Ranked variants of a minibinder against a Janibacter WXG100 protein

The target is a WXG100 family type VII secretion target from Janibacter.

Target sequence: MGANLTDGMDTGRVKEVAGQLNTEAGRVGEISSNGTSQAGTLKENWLGPDSEQFGDAWGDAAKALQQAQDALQAYSKAAIQQADQQEKGSGA

Starting binder sequence: MSEAEIMELDLKFLELIKKAKEVLRLEKRVVKEIDPRIFKEIRAVEKAQRHVKNAERTLKKNAGLQ

Structure prediction before any mutation:
Amino acid sequence: MGANLTDGMDTGRVKEVAGQLNTEAGRVGEISSNGTSQAGTLKENWLGPDSEQFGDAWGDAAKALQQAQDALQAYSKAAIQQADQQEKGSGA
Amino acid sequence: MSEAEIMELDLKFLELIKKAKEVLRLEKRVVKEIDPRIFKEIRAVEKAQRHVKNAERTLKKNAGLQ
């Protein structure tokens, strides 16, 4: 995350957009969890070599989705904190 | 589980994948709007997009939907 997180955008807009980002990142995490559960059900009902291939591919996807969720929520939190500090420091 | 029930699960999973693709695309747009020079977060989203696309491909292959 850069030192100019709020550069070119007012702090109110940053907080609004960061909040939306945090909410959507949470949905990505829910998709990861729900998909992992569904993949387990599918794996128990498929008997071919393609079921293992899908299971591995979904495992990679679920991990990447969780990593994206973590990165985006950390970014959102940092953006909000930086916006708060600018509001206090500038008196604006 | 019957063949029809398995097909229904496959289609439900594809819909879940469609939602993942939509949310990831929105997140990438929002991050670029806040700070177009942020690369770590964009890379994380792009990695997720690639793996979701791969999972979609293998699901369709396994389900006979390709």
């Amino acid at each position: 995350m850069g030192a100019n997180l709020t550069d070119g955008m007012d702090t109110g807009r940053v907080k609004e957009v960061a909040g939306q980002l945090n909410t959507e990142a949470g949905r990505v995490g829910e998709i990861s969890s729900n998909g992992t559960s569904q993949a387990g059900t599918l794996k128990e009902n498929w008997l071919g070599p393609d079921s293992e291939q899908f299971g591995d591919a979904w495992g990679d996807a679920a991990k990447a989705l969780q990593q994206a969720q973590d990165a985006l929520q950390a970014y959102s939190k940092a953006a909000i904190q930086q916006a708060d500090q600018q509001e206090k420091g500038s008196g604006a | 589980m019957s063949e029809a029930e398995i097909m229904e699960l496959d289609l439900k999973f594809l819909e879940l994948i469609k939602k993942a693709k939509e949310v990831l695309r929105l997140e990438k747009r929002v991050v670029k709007e806040i700070d177009p020079r942020i690369f770590k977060e964009i890379r994380a989203v792009e990695k997720a997009q690639r793996h979701v696309k791969n999972a979609e491909r293998t699901l369709k292959k396994n389900a006979g939907l390709q």

Every binding outcome here derives from a predicted interface, so structures and outcomes alike are computed rather than measured.

Trial 1. As a result of K19L, much predicted affinity toward the target is lost. Lys19, in the binder's first helix, only grazes target Ile31, and the leucine variant cannot be placed reliably on the target. So marginal a contact does not explain the loss, and the starting design remains the current lead.

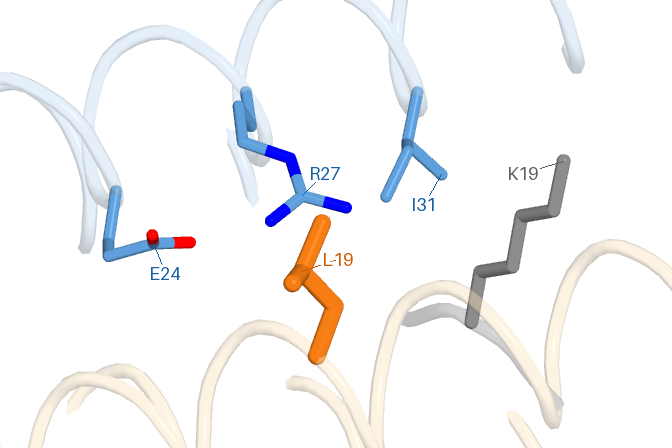
K19L overlaid on the earlier design's pose, with the old side chain in gray, the new one in orange and target Glu24, Arg27 and Ile31 in blue. The close-ups each come from a single predicted structure, whose polar contacts are dashed; a bond that most other predictions lack is treated as absent in the text.

Trial 2. The K61L variant is predicted to be an equivalent binder to the current lead. Lys61, in the binder's second helix, rests against target Asp50, whereas leucine finds no lasting partner, and binder Asn62 loses its hydrogen bond to the backbone of target Ser51. Neither interaction appears essential, but the replacement is not carried forward.

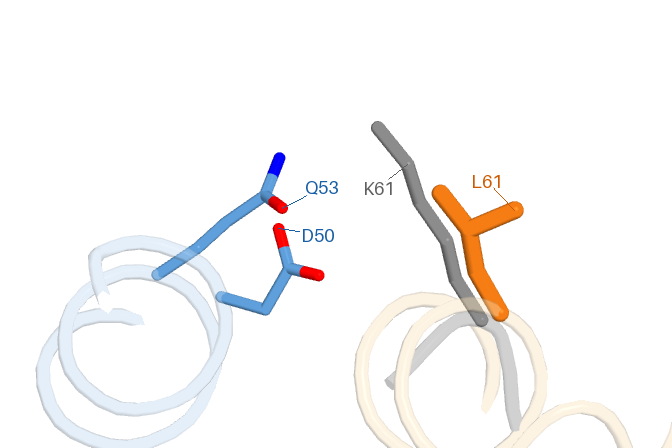
K61L with target Asp50 and Gln53.

Trial 3. For V31F, modelled binding shows a large loss relative to the current lead. Val31 in the binder's first helix sits against target Leu21, and the phenylalanine variant has no dependable bound arrangement. The ring is probably too large for a space that suits valine.

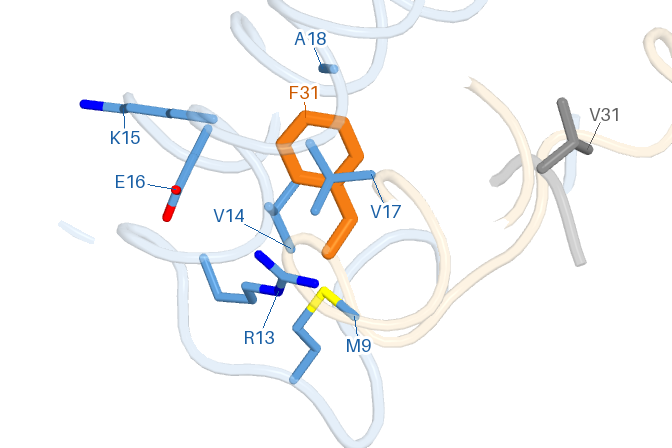
V31F overlaid on the earlier design's pose, with target residues including Met9, Arg13, Val14, Val17 and Ala18.

Trial 4. E27V, when placed in the current lead, favorably shifts predicted binding and is carried forward. Glu27 in the binder's first helix contacts target Leu21, Glu24 and Leu72 and hydrogen-bonds to the backbone of Ala25. Valine keeps the Glu24 and Leu72 contacts without that bond. Binder Val23 also parts from target Val28, and binder Lys47 loses its hydrogen bond to target Gln67. Removing a negative charge from beside leucines and another glutamate plausibly outweighs these losses.

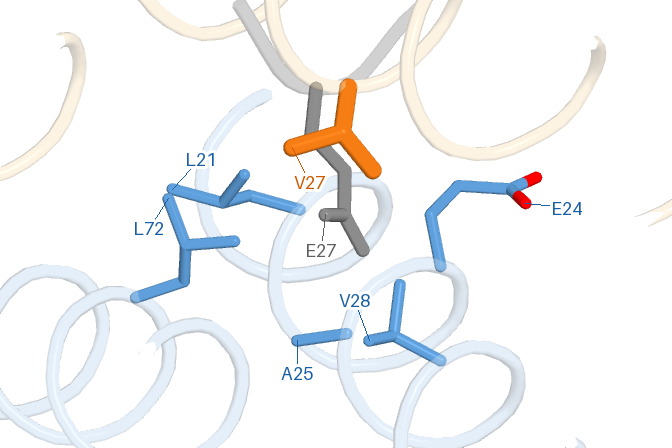
E27V with target Leu21, Glu24, Ala25, Val28 and Leu72.

Trial 5. With V23W, predicted affinity falls sharply. Valine and tryptophan at this first-helix position both meet target Arg27 and Ile31, while binder Ala44 loses touch with target Ala68. The bulky indole gains no new partner and may disturb how the helices sit together.

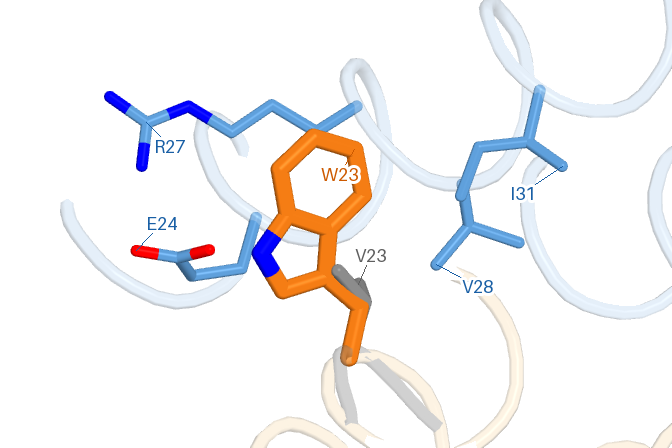
V23W with target Glu24, Arg27, Val28 and Ile31.

Trial 6. The F13N variant is predicted to be a severely impaired binder. Phe13 in the binder's first helix nestles among target Gly35, Gln38, Ala39, Leu42, Phe54 and Trp58, whereas asparagine only touches Phe54 and hydrogen-bonds to Gln38. Binder Asp10 and Asn62 also lose target Trp46, and binder Thr58 loses target Ala57. A small polar amide apparently cannot replace a ring that fills a largely nonpolar pocket.

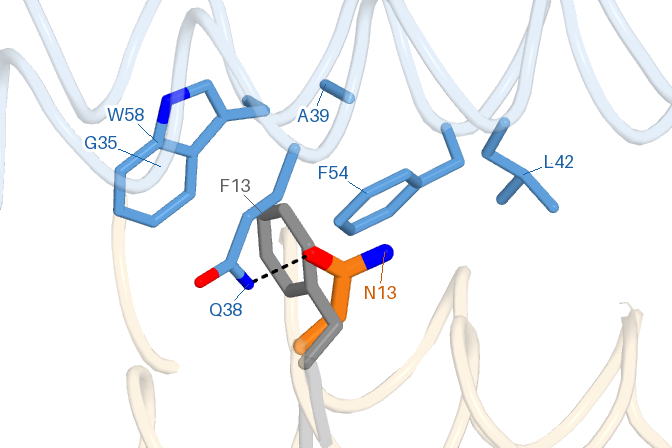
F13N with target Gly35, Gln38, Ala39, Leu42, Phe54 and Trp58.

Trial 7. For K12R, the computed result is a gain in binding over the current lead, and the replacement is kept alongside E27V. Both lysine and arginine at this first-helix position merely brush target Gln38. The positive charge is preserved, and the contacts do not account for the improvement.

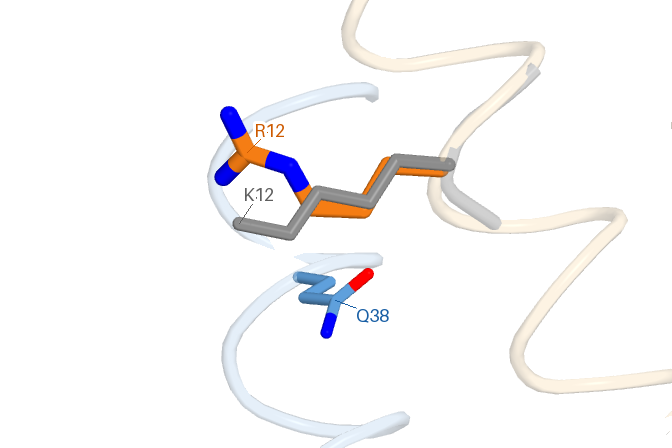
K12R with target Gln38.

Trial 8. Placing R37L in the current lead shifts predicted binding strongly for the worse. Arg37, in the loop between the binder's helices, makes glancing contact with target Thr6. Leucine has no consistent partner, and binder Val23 separates from target Ile31. The loop may prefer a charged, well-solvated side chain, though the contacts hardly explain so large a loss.

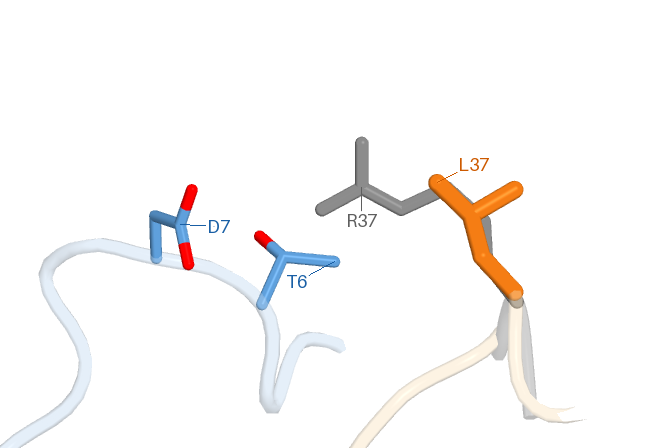
R37L with target Thr6 and Asp7.

Trial 9. As a result of H51R, expected affinity drops steeply. His51 in the binder's second helix lies against target Asp60, Ala61 and Ala64, as does arginine, so the contacts give no clear cause. A long, flexible cation may fit this alanine-rich surface less well than a compact ring, despite the nearby aspartate.

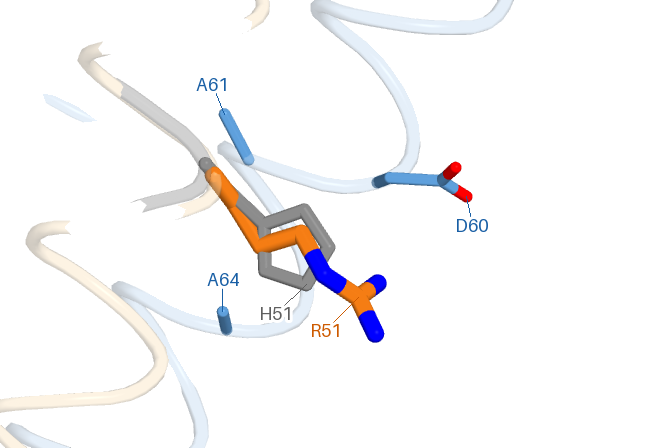
H51R with target Asp60, Ala61 and Ala64.

Trial 10. The computed verdict on F13R is a greatly impaired binder. Arginine retains target Leu42 and Phe54 and hydrogen-bonds to Ser51, but gives up Gly35, Gln38, Ala39 and Trp58. Other contacts rearrange, with binder Leu16 reaching target Gly35 and Trp58 while binder Val23, Ala44 and Thr58 lose partners. As with asparagine, a hydrogen bond seems poor compensation for aromatic packing.

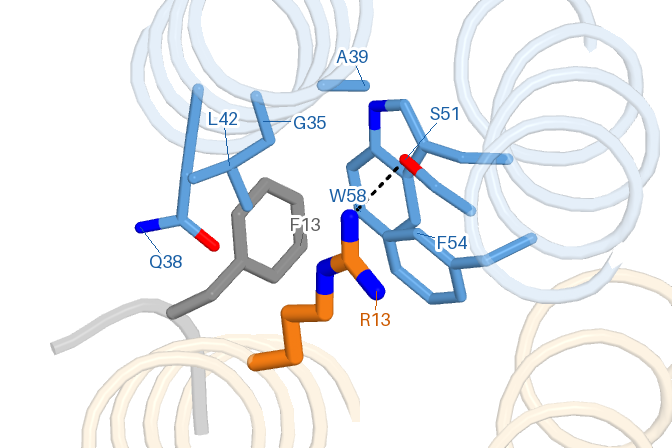
F13R with target Gly35, Gln38, Ala39, Leu42, Ser51, Phe54 and Trp58.

Trial 11. For V27F, modelled binding falls far below that of the current lead. Phenylalanine keeps valine's contacts with target Leu21 and Leu72 but not Glu24. Binder Val23 loses target Arg27 and Ile31, and binder Leu24 loses target Val28. The ring probably pushes its neighbors away from the target, suggesting that this position needs compactness as well as nonpolar character.

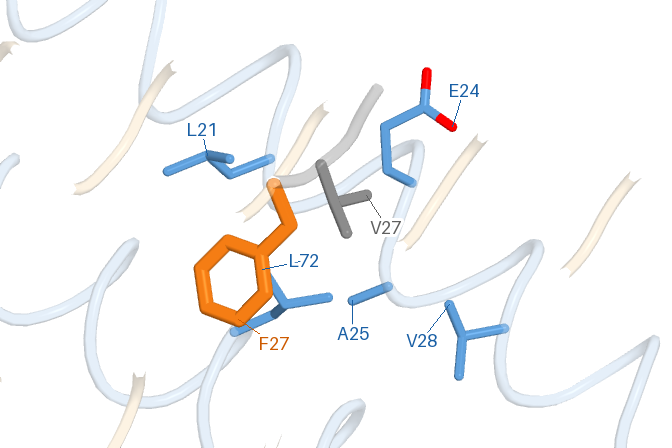
V27F with target Leu21, Glu24, Ala25, Val28 and Leu72.

Trial 12. L16F, introduced into the current lead, causes a large unfavorable shift in predicted binding. Leu16 in the binder's first helix touches target Ile31, and phenylalanine additionally reaches Asn34, Gly35 and Trp58. The wider footprint may reflect crowding, since binder Phe13 already lies against target Gly35 and Trp58.

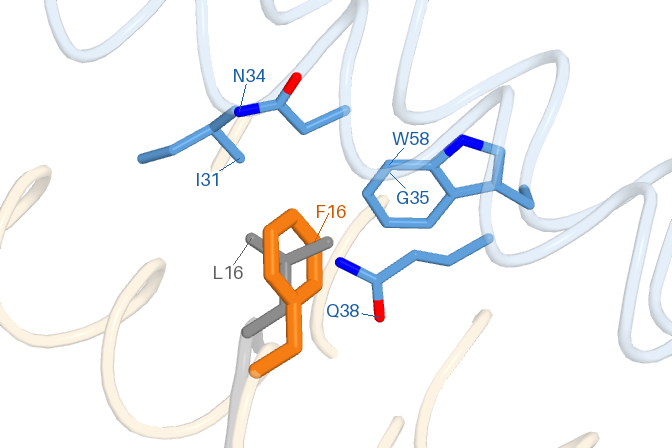
L16F with target Ile31, Asn34, Gly35, Gln38 and Trp58.

Trial 13. With L26M, predicted affinity is lost. Leucine and methionine at this first-helix position both lean on target Glu24, so the contacts leave the decline unexplained. Methionine's more flexible chain may cost more to hold in place.

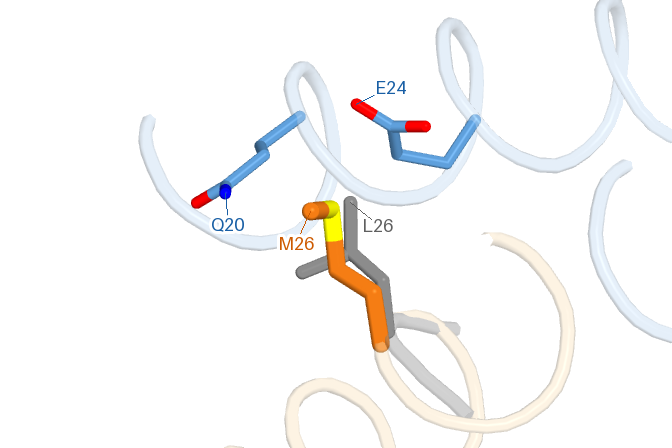
L26M with target Gln20 and Glu24.

Trial 14. The H51N variant is predicted to be a much poorer binder. Asparagine preserves histidine's contacts with target Asp60, Ala61 and Ala64 and even adds a hydrogen bond to the Asp60 backbone. Together with the arginine result, this suggests that the size and flat shape of histidine matter more than an added charge or hydrogen bond.

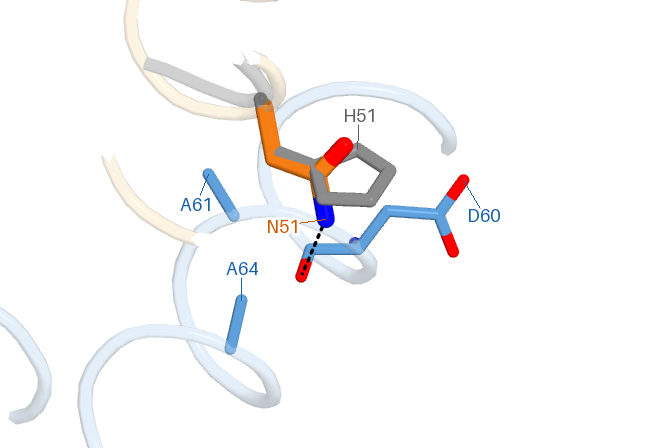
H51N with target Asp60, Ala61 and Ala64.

Trial 15. For V30L, modelled binding shows a gain over the current lead, and the replacement is adopted. Val30 in the binder's first helix contacts target Gln20 and Leu21. Leucine keeps both and extends to Val17, although binder Ala44 loses target Ala68. The longer aliphatic chain probably covers this nonpolar patch more fully.

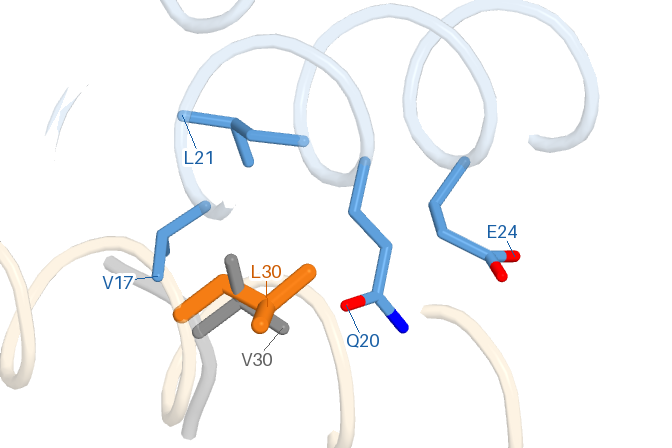
V30L with target Val17, Gln20, Leu21 and Glu24.

Trial 16. T58I, when placed in the current lead, leaves predicted binding about where it was and is not retained. Thr58 in the binder's second helix meets target Gln53, Phe54 and Ala57, and isoleucine drops Ala57. Binder Ala44 regains target Ala68, binder Ile6 loses target Asn45, and the hydrogen bond from binder Asn62 moves from the backbone of target Ser51 to that of Asp50. These changes appear to cancel.

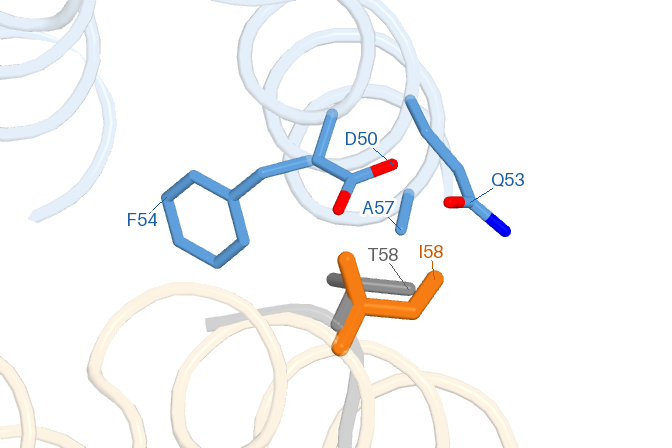
T58I with target Asp50, Gln53, Phe54 and Ala57.

Trial 17. As a result of I6L, expected affinity is essentially neither gained nor lost. Either isomer, early in the binder's first helix, rests on target Asn45, so the branching seems to matter little. Isoleucine stays.

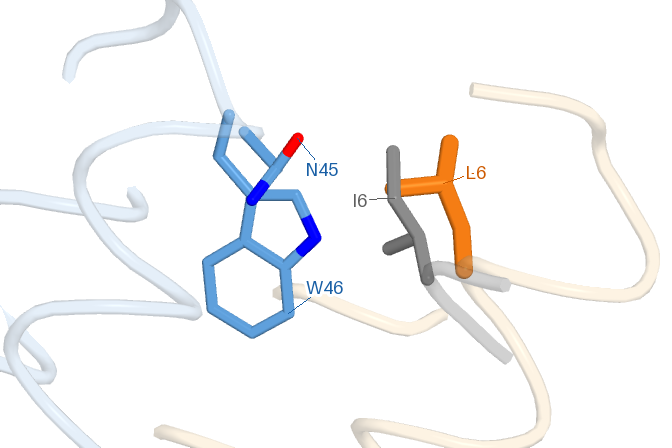
I6L with target Asn45 and Trp46.

The best design overall combines E27V, K12R and V30L. Its predicted binding ranks far above that of the starting design, and its interface is modelled with confidence.

Final binder sequence: MSEAEIMELDLRFLELIKKAKEVLRLVKRLVKEIDPRIFKEIRAVEKAQRHVKNAERTLKKNAGLQ

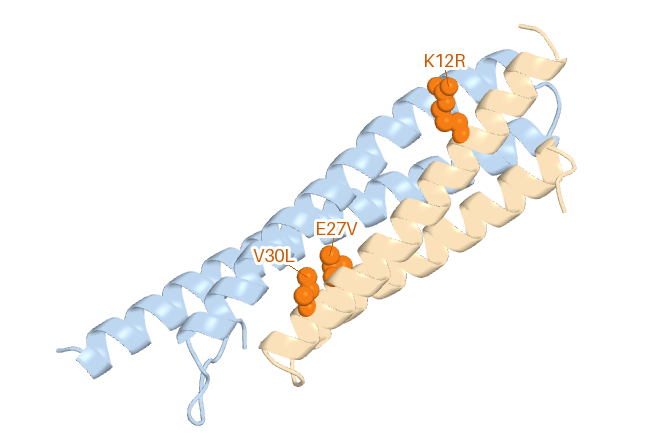
The whole final complex, with the target in pale blue, the binder in pale orange and the side chains changed by K12R, E27V and V30L as orange spheres.

The predictions favor a binder whose paired helices present a closely fitted, mostly nonpolar face to the target. Binder position 13 does best with phenylalanine, set among target Leu42, Phe54 and Trp58. Around target Val17, Leu21 and Leu72, the preference is for aliphatic binder residues of matched size: valine at 27 and 31 and leucine at 30. Binder Leu16, Val23 and Leu26 continue this face, and His51 suits target Asp60, Ala61 and Ala64 better than either alternative tried. At the binder's periphery, Arg12, Lys19 and Arg37 are favored despite scant contact, while positions 6, 58 and 61 tolerate the aliphatic replacements tried.

The predictions disfavor aromatic bulk at binder positions 16, 23, 27 and 31, polar or charged side chains at 13, glutamate at 27, and leucine at 19 or 37. An added hydrogen bond or a wider footprint is not in itself enough to improve modelled binding to this target.